The target was a DUF3791 domain-containing protein from Lachnoanaerobaculum.

Target sequence: MEREIIYDISVLEYVLFCIEGLAKKLGKDGREVYQILTEDSDILNSYIVPSYDVLHTQGKDYIIEDILDVMKKRGLTV

Starting nanobody (VHH), numbered sequentially along the chain: QVQLVESGGGLVQAGDSLRLACAASGIPSSINLIGWFRQAPGKEREYIARIETSGGGTYYADSVKGRYTISRDNAKNTAYLQMNSLKPEDTANYYCAALNGFLSGGRRHISIYWGQGTQVTVSS

This is the structural model for those sequences.
């Protein structure tokens, strides 16, 4: 009962949008970015996913810079 | 042990068709979306198509809309990308990804599983 399957495609596509935007900004492969967000940190599920309701209506540049700022504040070298 | 393996890439001429397959094993039944990306040398990775695993809803990027068709075979746990009227600018490494979303303690959690890619080369 702790886990419930969700089919919110909008959140899933938002996550893809964030990863591809970060990949462009960082000059990295999307898989690399995913590893940074899930293995080197917990930013994907602790910040990106929970902030969907607030951020998904903002412009691309704003969203990507916001996430980059979080990565820097959490000490990630990118 | 989730594994995605792309196949069906190759060298073709402009105007030809090609069908890519993304075969999945070990994937949890909770997979919500299977998508295709491509990346040409020196260019950004492009999100080109996806299919919802429930209900079959699709999306296509404008660059491929009308030429590419995504489908899936539930019995084989495989997604397909039919690519018609290929152009030299479609030359790229093509990747699939499977996305899983669930709630745990009221929080959304997302996992992504990536394939390794298959090369498509379209000569003029």

Every structure and binding outcome described here was computed, not measured.

## Design 1

Bearing L103I and S111F in CDR3, the binder was predicted to bind less strongly than the starting baseline. I103 kept leucine's backbone hydrogen bond to target E4 and its contact with target I6. F111, like the serine, only grazed target Y34. Elsewhere, binder R108 lost its salt bridge to target D8, a possible reason for the decline.

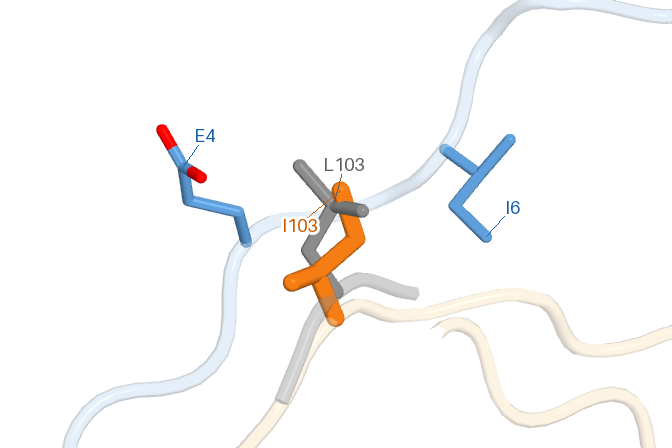
Close-up of L103I near target E4 and I6, with the old side chain gray, the new one orange and target residues blue. Dashes in these pictures mark polar contacts in a single prediction; the description keeps to bonds found in a majority of the models.

## Design 2

My read of the prediction for G101S and S111K in CDR3 was a gain in affinity. Binder G101 had made a backbone hydrogen bond to target I6. Serine instead hydrogen-bonded to target D8 and rested against D8 and L12, as suits a small hydroxyl beside an acid. K111 remained at the edge of target Y34, while binder S30, N32 and F102 lost contacts near the target's N-terminus. The contacts suggested serine as the cause, but it was not tested alone. Both mutations entered the baseline.

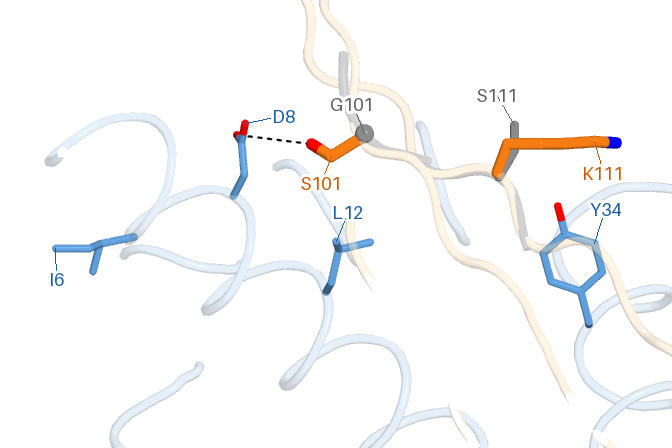
G101S and S111K with target I6, D8, L12 and Y34.

## Design 3

L33A in CDR1, with S101G and R107E in CDR3, yielded a much looser binder in the model. Alanine gave up most of leucine's contact with target I9 and L12, and glycine lost the hydrogen bond to target D8. Position 107, already marginal, lost touch with the target. The pose shifted, and binder R108 swapped its salt bridge from target D8 to D53. Shortening the side chains around L12 may have loosened the fit.

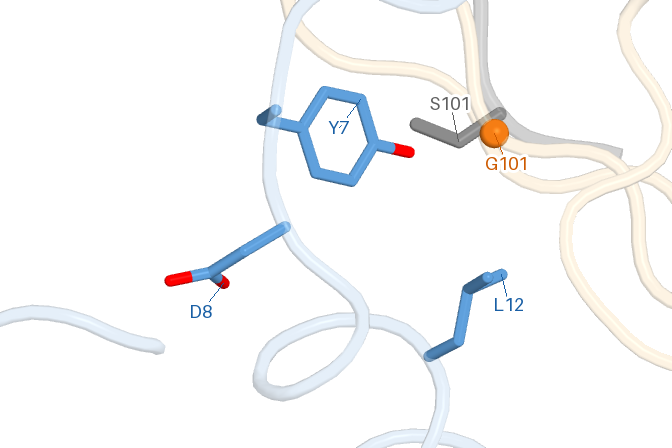
S101G with target Y7, D8 and L12.

## Design 4

The predicted effect of E52I in CDR2 and H109K in CDR3, judged against the baseline, was an improvement. Both positions kept their partners, target I9 and N45 respectively, while binder L33 moved from target L12 to E13. Isoleucine plausibly suited the nonpolar I9 better than glutamate had, and both mutations made the binder more positive against an acidic target. Both were carried forward.

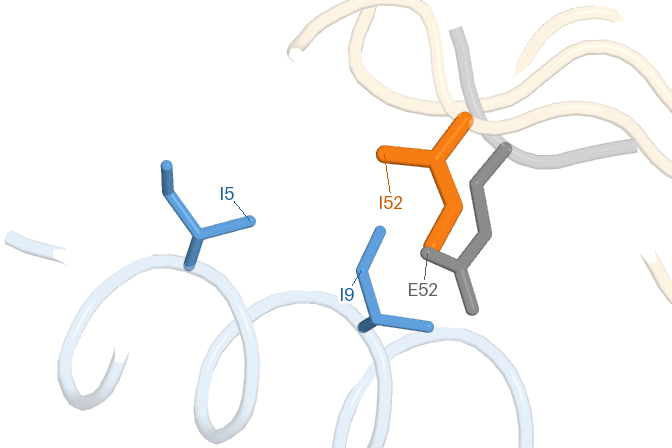
E52I with target I5 and I9.

## Design 5

Together, N100H, S101Y and I112M in CDR3 pushed predicted binding sharply downward. H100 lost asparagine's faint contact with target L12. Y101 kept serine's contacts with target D8 and L12, reached V11 and hydrogen-bonded to the D8 backbone. M112 added target L16 to isoleucine's contact with Y34. However, binder L33 left target I9 and E13, and binder R108 left V11, so the added bulk may have displaced its neighbours.

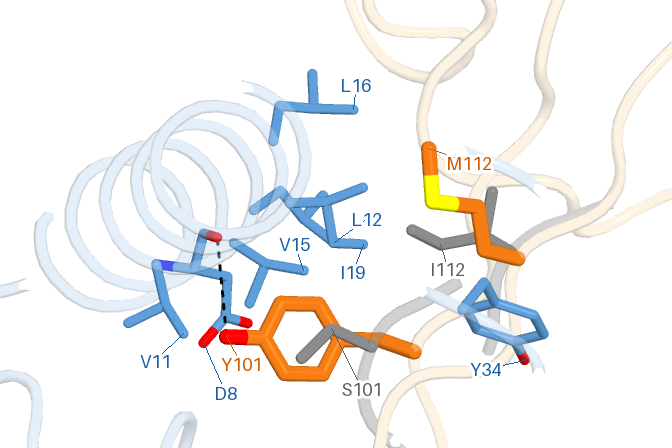
I112M and S101Y with target D8, V11, L12, L16 and Y34.

## Design 6

K111L and I112V in CDR3 gave a far worse predicted binder. Position 111 still only brushed target Y34, and V112 kept isoleucine's backbone hydrogen bond and contact with that tyrosine. Binder L33 traded target I9 for L12. These small differences did not explain so large a loss.

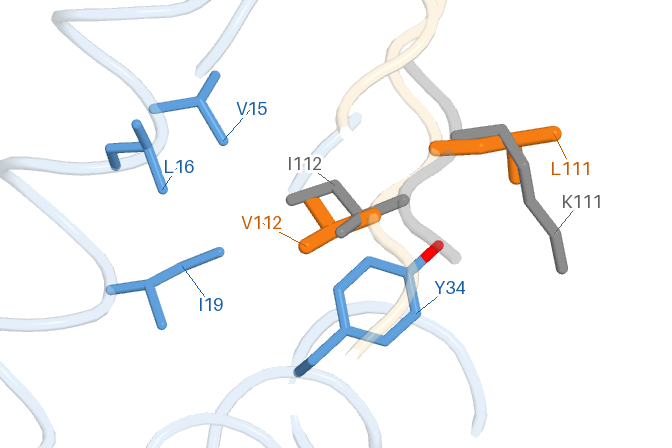
I112V and K111L with target V15, L16, I19 and Y34.

## Design 7

Bearing T53S in CDR2 and S104R in CDR3, the binder was predicted to bind about as strongly as the baseline. Neither position made lasting contact with the target before or after, which probably explained the tolerance. The mutations were not kept.

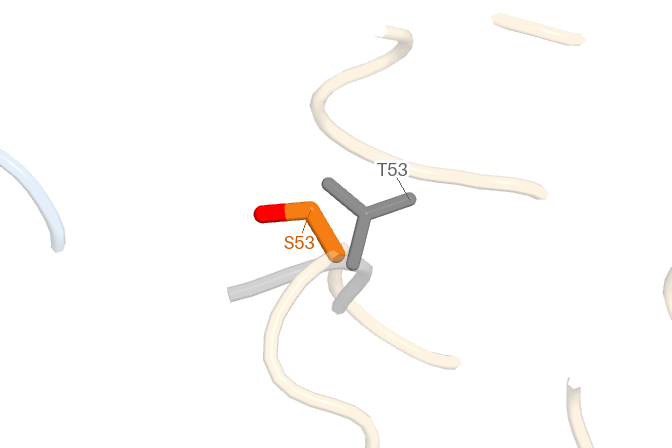
T53S, with no target residue near enough to be drawn.

## Design 8

For N32M and L33Y in CDR1 with I110Y in CDR3, my read of the prediction was a large loss in affinity. M32 gave up asparagine's contact with target L12, while Y33 kept leucine's partners, I9 and E13. Binder I110 had nestled among target V11, L12, V15 and V49. Tyrosine gained a hydrogen bond to D8 but left L12 and V15, and binder S101 lost its packing against D8 and L12. The ring may have fitted this aliphatic patch poorly.

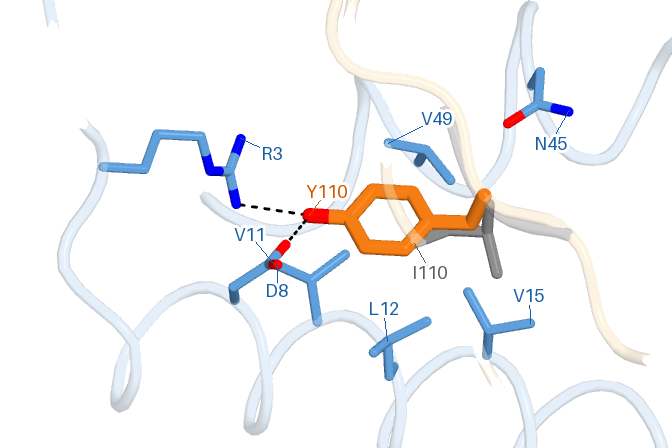
I110Y with target D8, V11, L12, V15, N45 and V49.

## Design 9

N32I in CDR1 and I52V in CDR2 yielded a binder predicted to be about equivalent to the baseline. I32 added target D8 to asparagine's contact with L12, and V52 still met target I9. Binder L33 lost I9, and binder R45 lost a salt bridge to target E20. Gains and losses may have cancelled, and the baseline stayed.

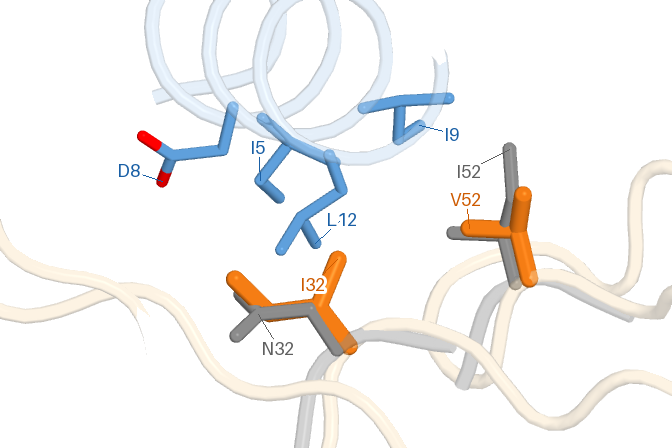
N32I and I52V with target I5, D8, I9 and L12.

## Design 10

The effect of N100Y and I112R in CDR3 on predicted binding was a large reduction. The complex could not be modelled reliably, so the new contacts were unknown. Binder N100 had skimmed target L12, and I112 had lain against target Y34. A bulky ring and a long charged chain may have been hard to accommodate there.

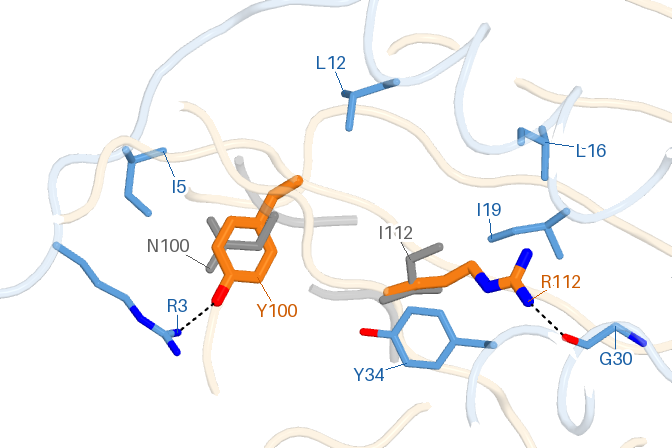
I112R and N100Y with target L12, L16, I19 and Y34.

## Design 11

S54R in CDR2, with S104R and I110V in CDR3, pushed predicted binding upward. R54 settled against target I5, which serine had hardly reached. V110 gave up target V11 but kept L12, V15, V49 and the backbone hydrogen bond to N45. R104 stayed clear of the target, as in design 7. The longer reach at 54 or an easier fit at 110 therefore seemed the likelier cause. All three joined the baseline.

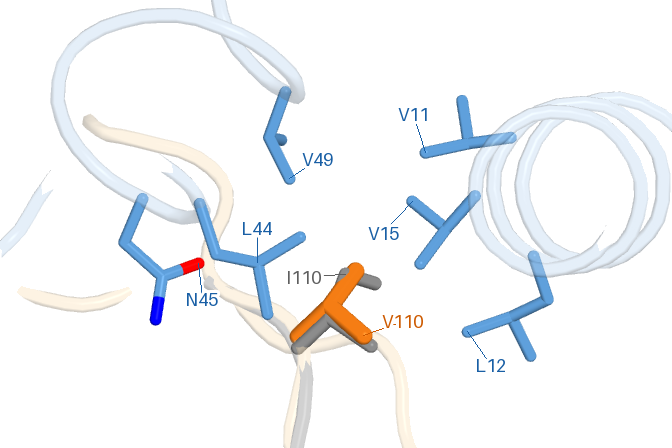
I110V with target V11, L12, V15, L44, N45 and V49.

## Design 12

S101Y, R108L and V110F in CDR3 gave a far worse predicted binder. No dependable placement emerged. The mutations removed the serine and arginine that had bonded to target D8 and put a ring where valine had met target L12, V15 and V49. Lost polar pairing, crowding or both could have been responsible.

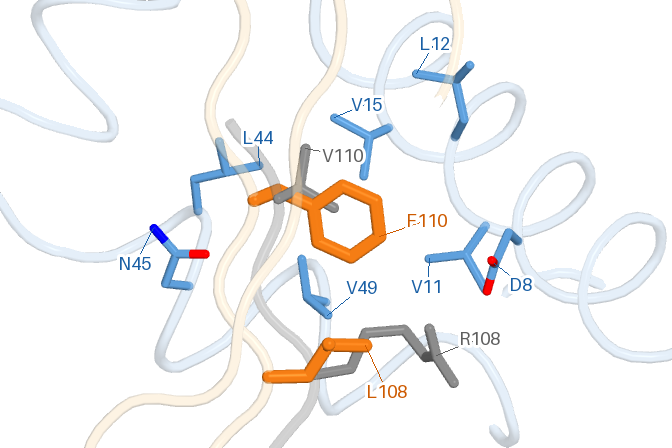
V110F and R108L with target D8, V11, L12, V15 and V49.

## Design 13

Bearing the reversions I52E in CDR2 and K109H and V110I in CDR3, the binder was predicted to bind less strongly. Each position kept its target partners: I9 for 52, N45 for 109, and L12, V15, N45 and V49 for 110. However, binder S101 let go of target D8, and binder R54 left I5. This supported the baseline residues as a set without singling one out.

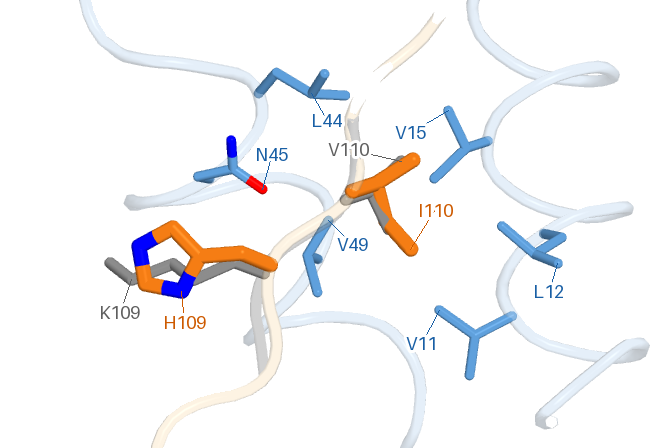
V110I and K109H with target V11, L12, V15, N45 and V49.

## Design 14

My read of the prediction for R54K in CDR2 and R108Y in CDR3 was a loss in affinity. K54 preserved the contact with target I5. Y108 still met target V11 and V49, but left Y7 and replaced arginine's salt bridge to D8 with a hydrogen bond. Binder S101 also lost D8, suggesting that a neutral hydroxyl at 108 held this region less well.

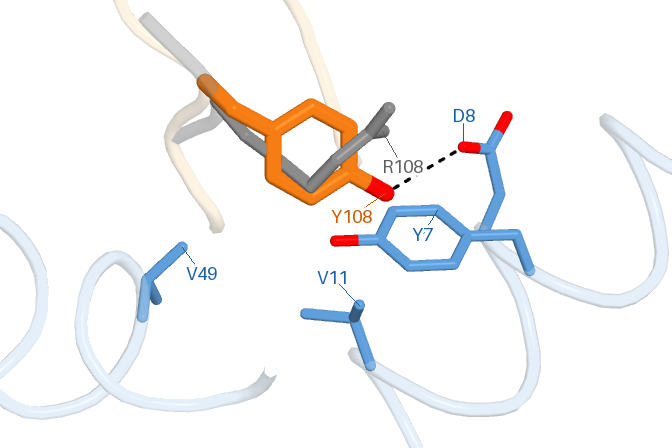
R108Y with target Y7, D8, V11 and V49.

## Design 15

K109L and I112Y in CDR3 yielded a much looser binder in the model. L109 stayed against target N45 but lacked lysine's charge. Y112 kept the interactions with target Y34 and extended to L16 and I19. Meanwhile, binder Y47 lost its hydrogen bond to target E13, L33 lost I9 and S101 lost packing against D8. The ring's extra reach may have come at the expense of the wider fit.

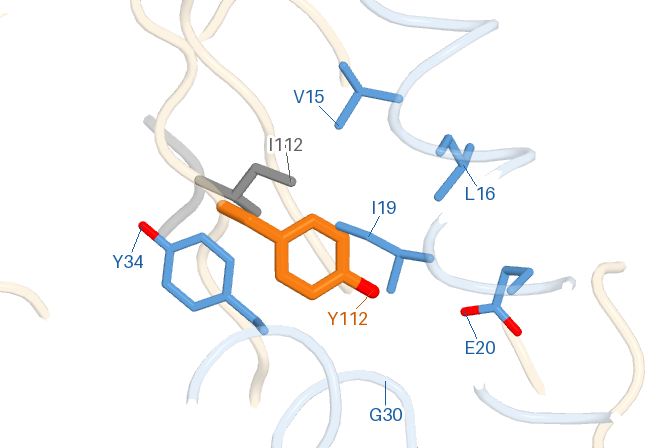
I112Y with target V15, L16, I19 and Y34.

## Design 16

The predicted effect of R108E and I112L in CDR3 was a large reduction in binding. L112 retained the interactions with target Y34. E108 abandoned all of arginine's partners, target Y7, D8, V11 and V49, and lay against I5 instead. Binder S101 lost D8 too. Repulsion between glutamate and D8 was a plausible cause, although a cost from leucine could not be excluded.

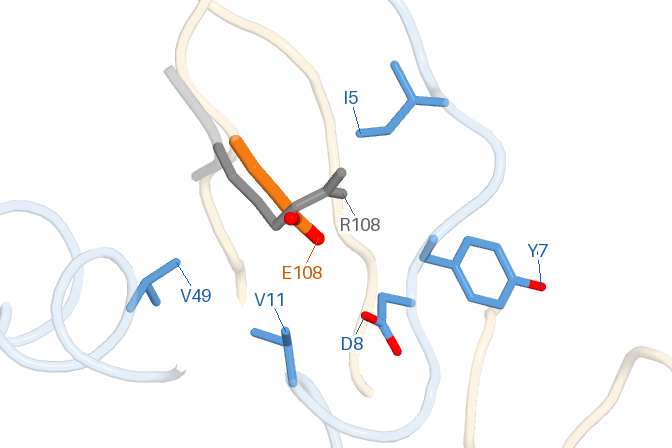
R108E with target I5, Y7, D8, V11 and V49.

## Design 17

R50P and R54N in CDR2, with S101G in CDR3, pushed predicted binding steeply downward. The mutations removed, respectively, the salt bridge to target E13, the contact with I5 and the hydrogen bond to D8. Proline may also have strained the backbone. The pose shifted and binder R108 paired with target D53, as in design 3, which also contained S101G.

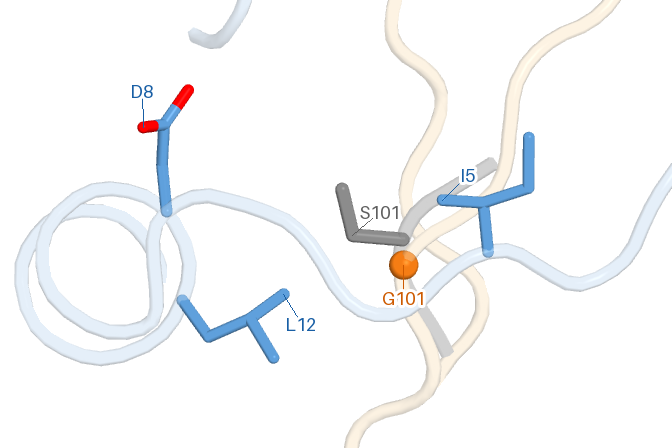
S101G with target I5, D8 and L12.

## Design 18

R108I and I112D in CDR3 gave a far worse predicted binder. Its position on the target was too uncertain for contacts to be read. Isoleucine could not replace arginine's salt bridge to target D8, and aspartate put a charge where a nonpolar side chain had met target Y34. Either could have been costly.

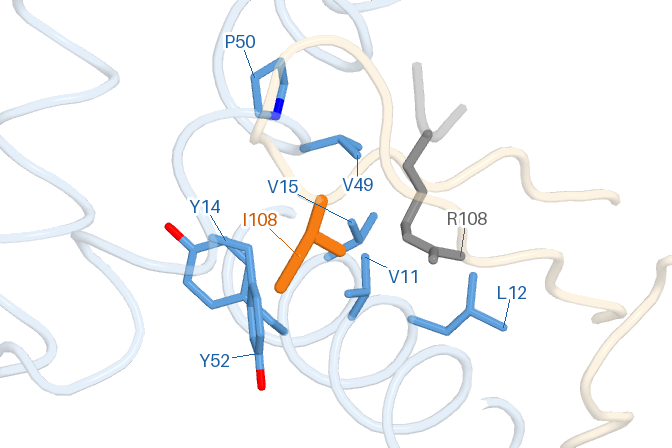
R108I, laid onto the earlier design's pose, with target V11, L12, V15 and V49.

## Design 19

Bearing R50K in CDR2 and N100G and K111L in CDR3, the binder was predicted to bind less strongly. K50 kept the salt bridge to target E13, while positions 100 and 111 remained peripheral to target L12 and Y34. Binder Y47 lost its hydrogen bond to E13, L33 lost I9, and R54 moved from I5 to Y7. Lysine may have supported the bonding around E13 less well than arginine, but the cause was not isolated.

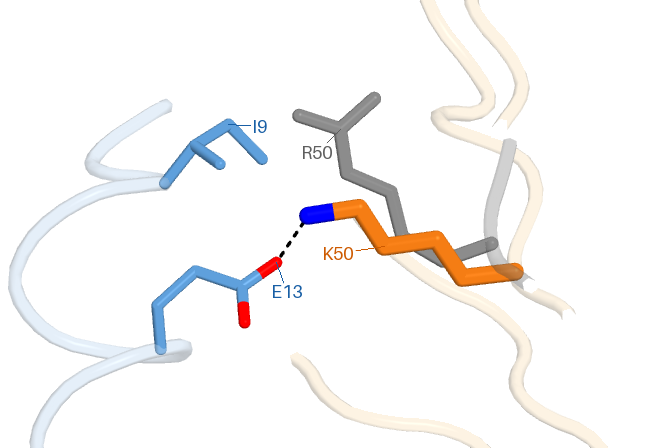
R50K with target I9 and E13.

## The final design and the target's preferences

Design 11 was the best overall, with a confidently modelled interface and far better predicted binding than the start. It carried E52I, S54R, G101S, S104R, H109K, I110V and S111K.

Final sequence: QVQLVESGGGLVQAGDSLRLACAASGIPSSINLIGWFRQAPGKEREYIARIITRGGGTYYADSVKGRYTISRDNAKNTAYLQMNSLKPEDTANYYCAALNSFLRGGRRKVKIYWGQGTQVTVSS

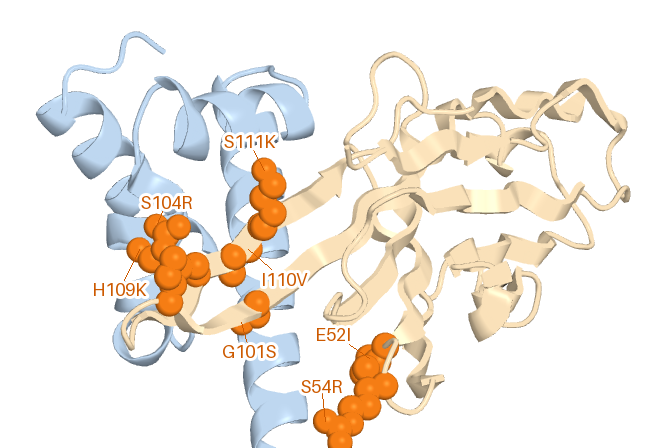
The whole final complex, with the target pale blue, the binder pale orange and side chains that differ from the start as orange spheres.

The predictions favored compact nonpolar side chains against the target's helical surface: binder L33 and I52 at target I9, L99 at L12 and L16, V110 at L12, V15 and V49, and I112 at Y34. Valine appeared tolerable at 52. Every design that replaced I112 fared far worse, though each also carried other mutations.

Around that surface, the predictions favored partners for the target's acids: binder S101 and R108 at target D8, and Y47 and R50 at E13. Binder R54 reached target I5, and K109 met N45. In the framework, binder F37 met target L16, E44 paired with K24, and W114 lay against R31 and Y34, but none of these was varied. Each improvement added positive charge, although design 7 suggested that charge away from the interface did little.

The predictions disfavored designs with aromatic rings at 101, 110 or 112, glycine at 101, or a neutral or acidic residue at 108. Because mutations always came in groups, these preferences remained inferences. Overall, the models favored a close aliphatic fit that kept target D8 and E13 paired.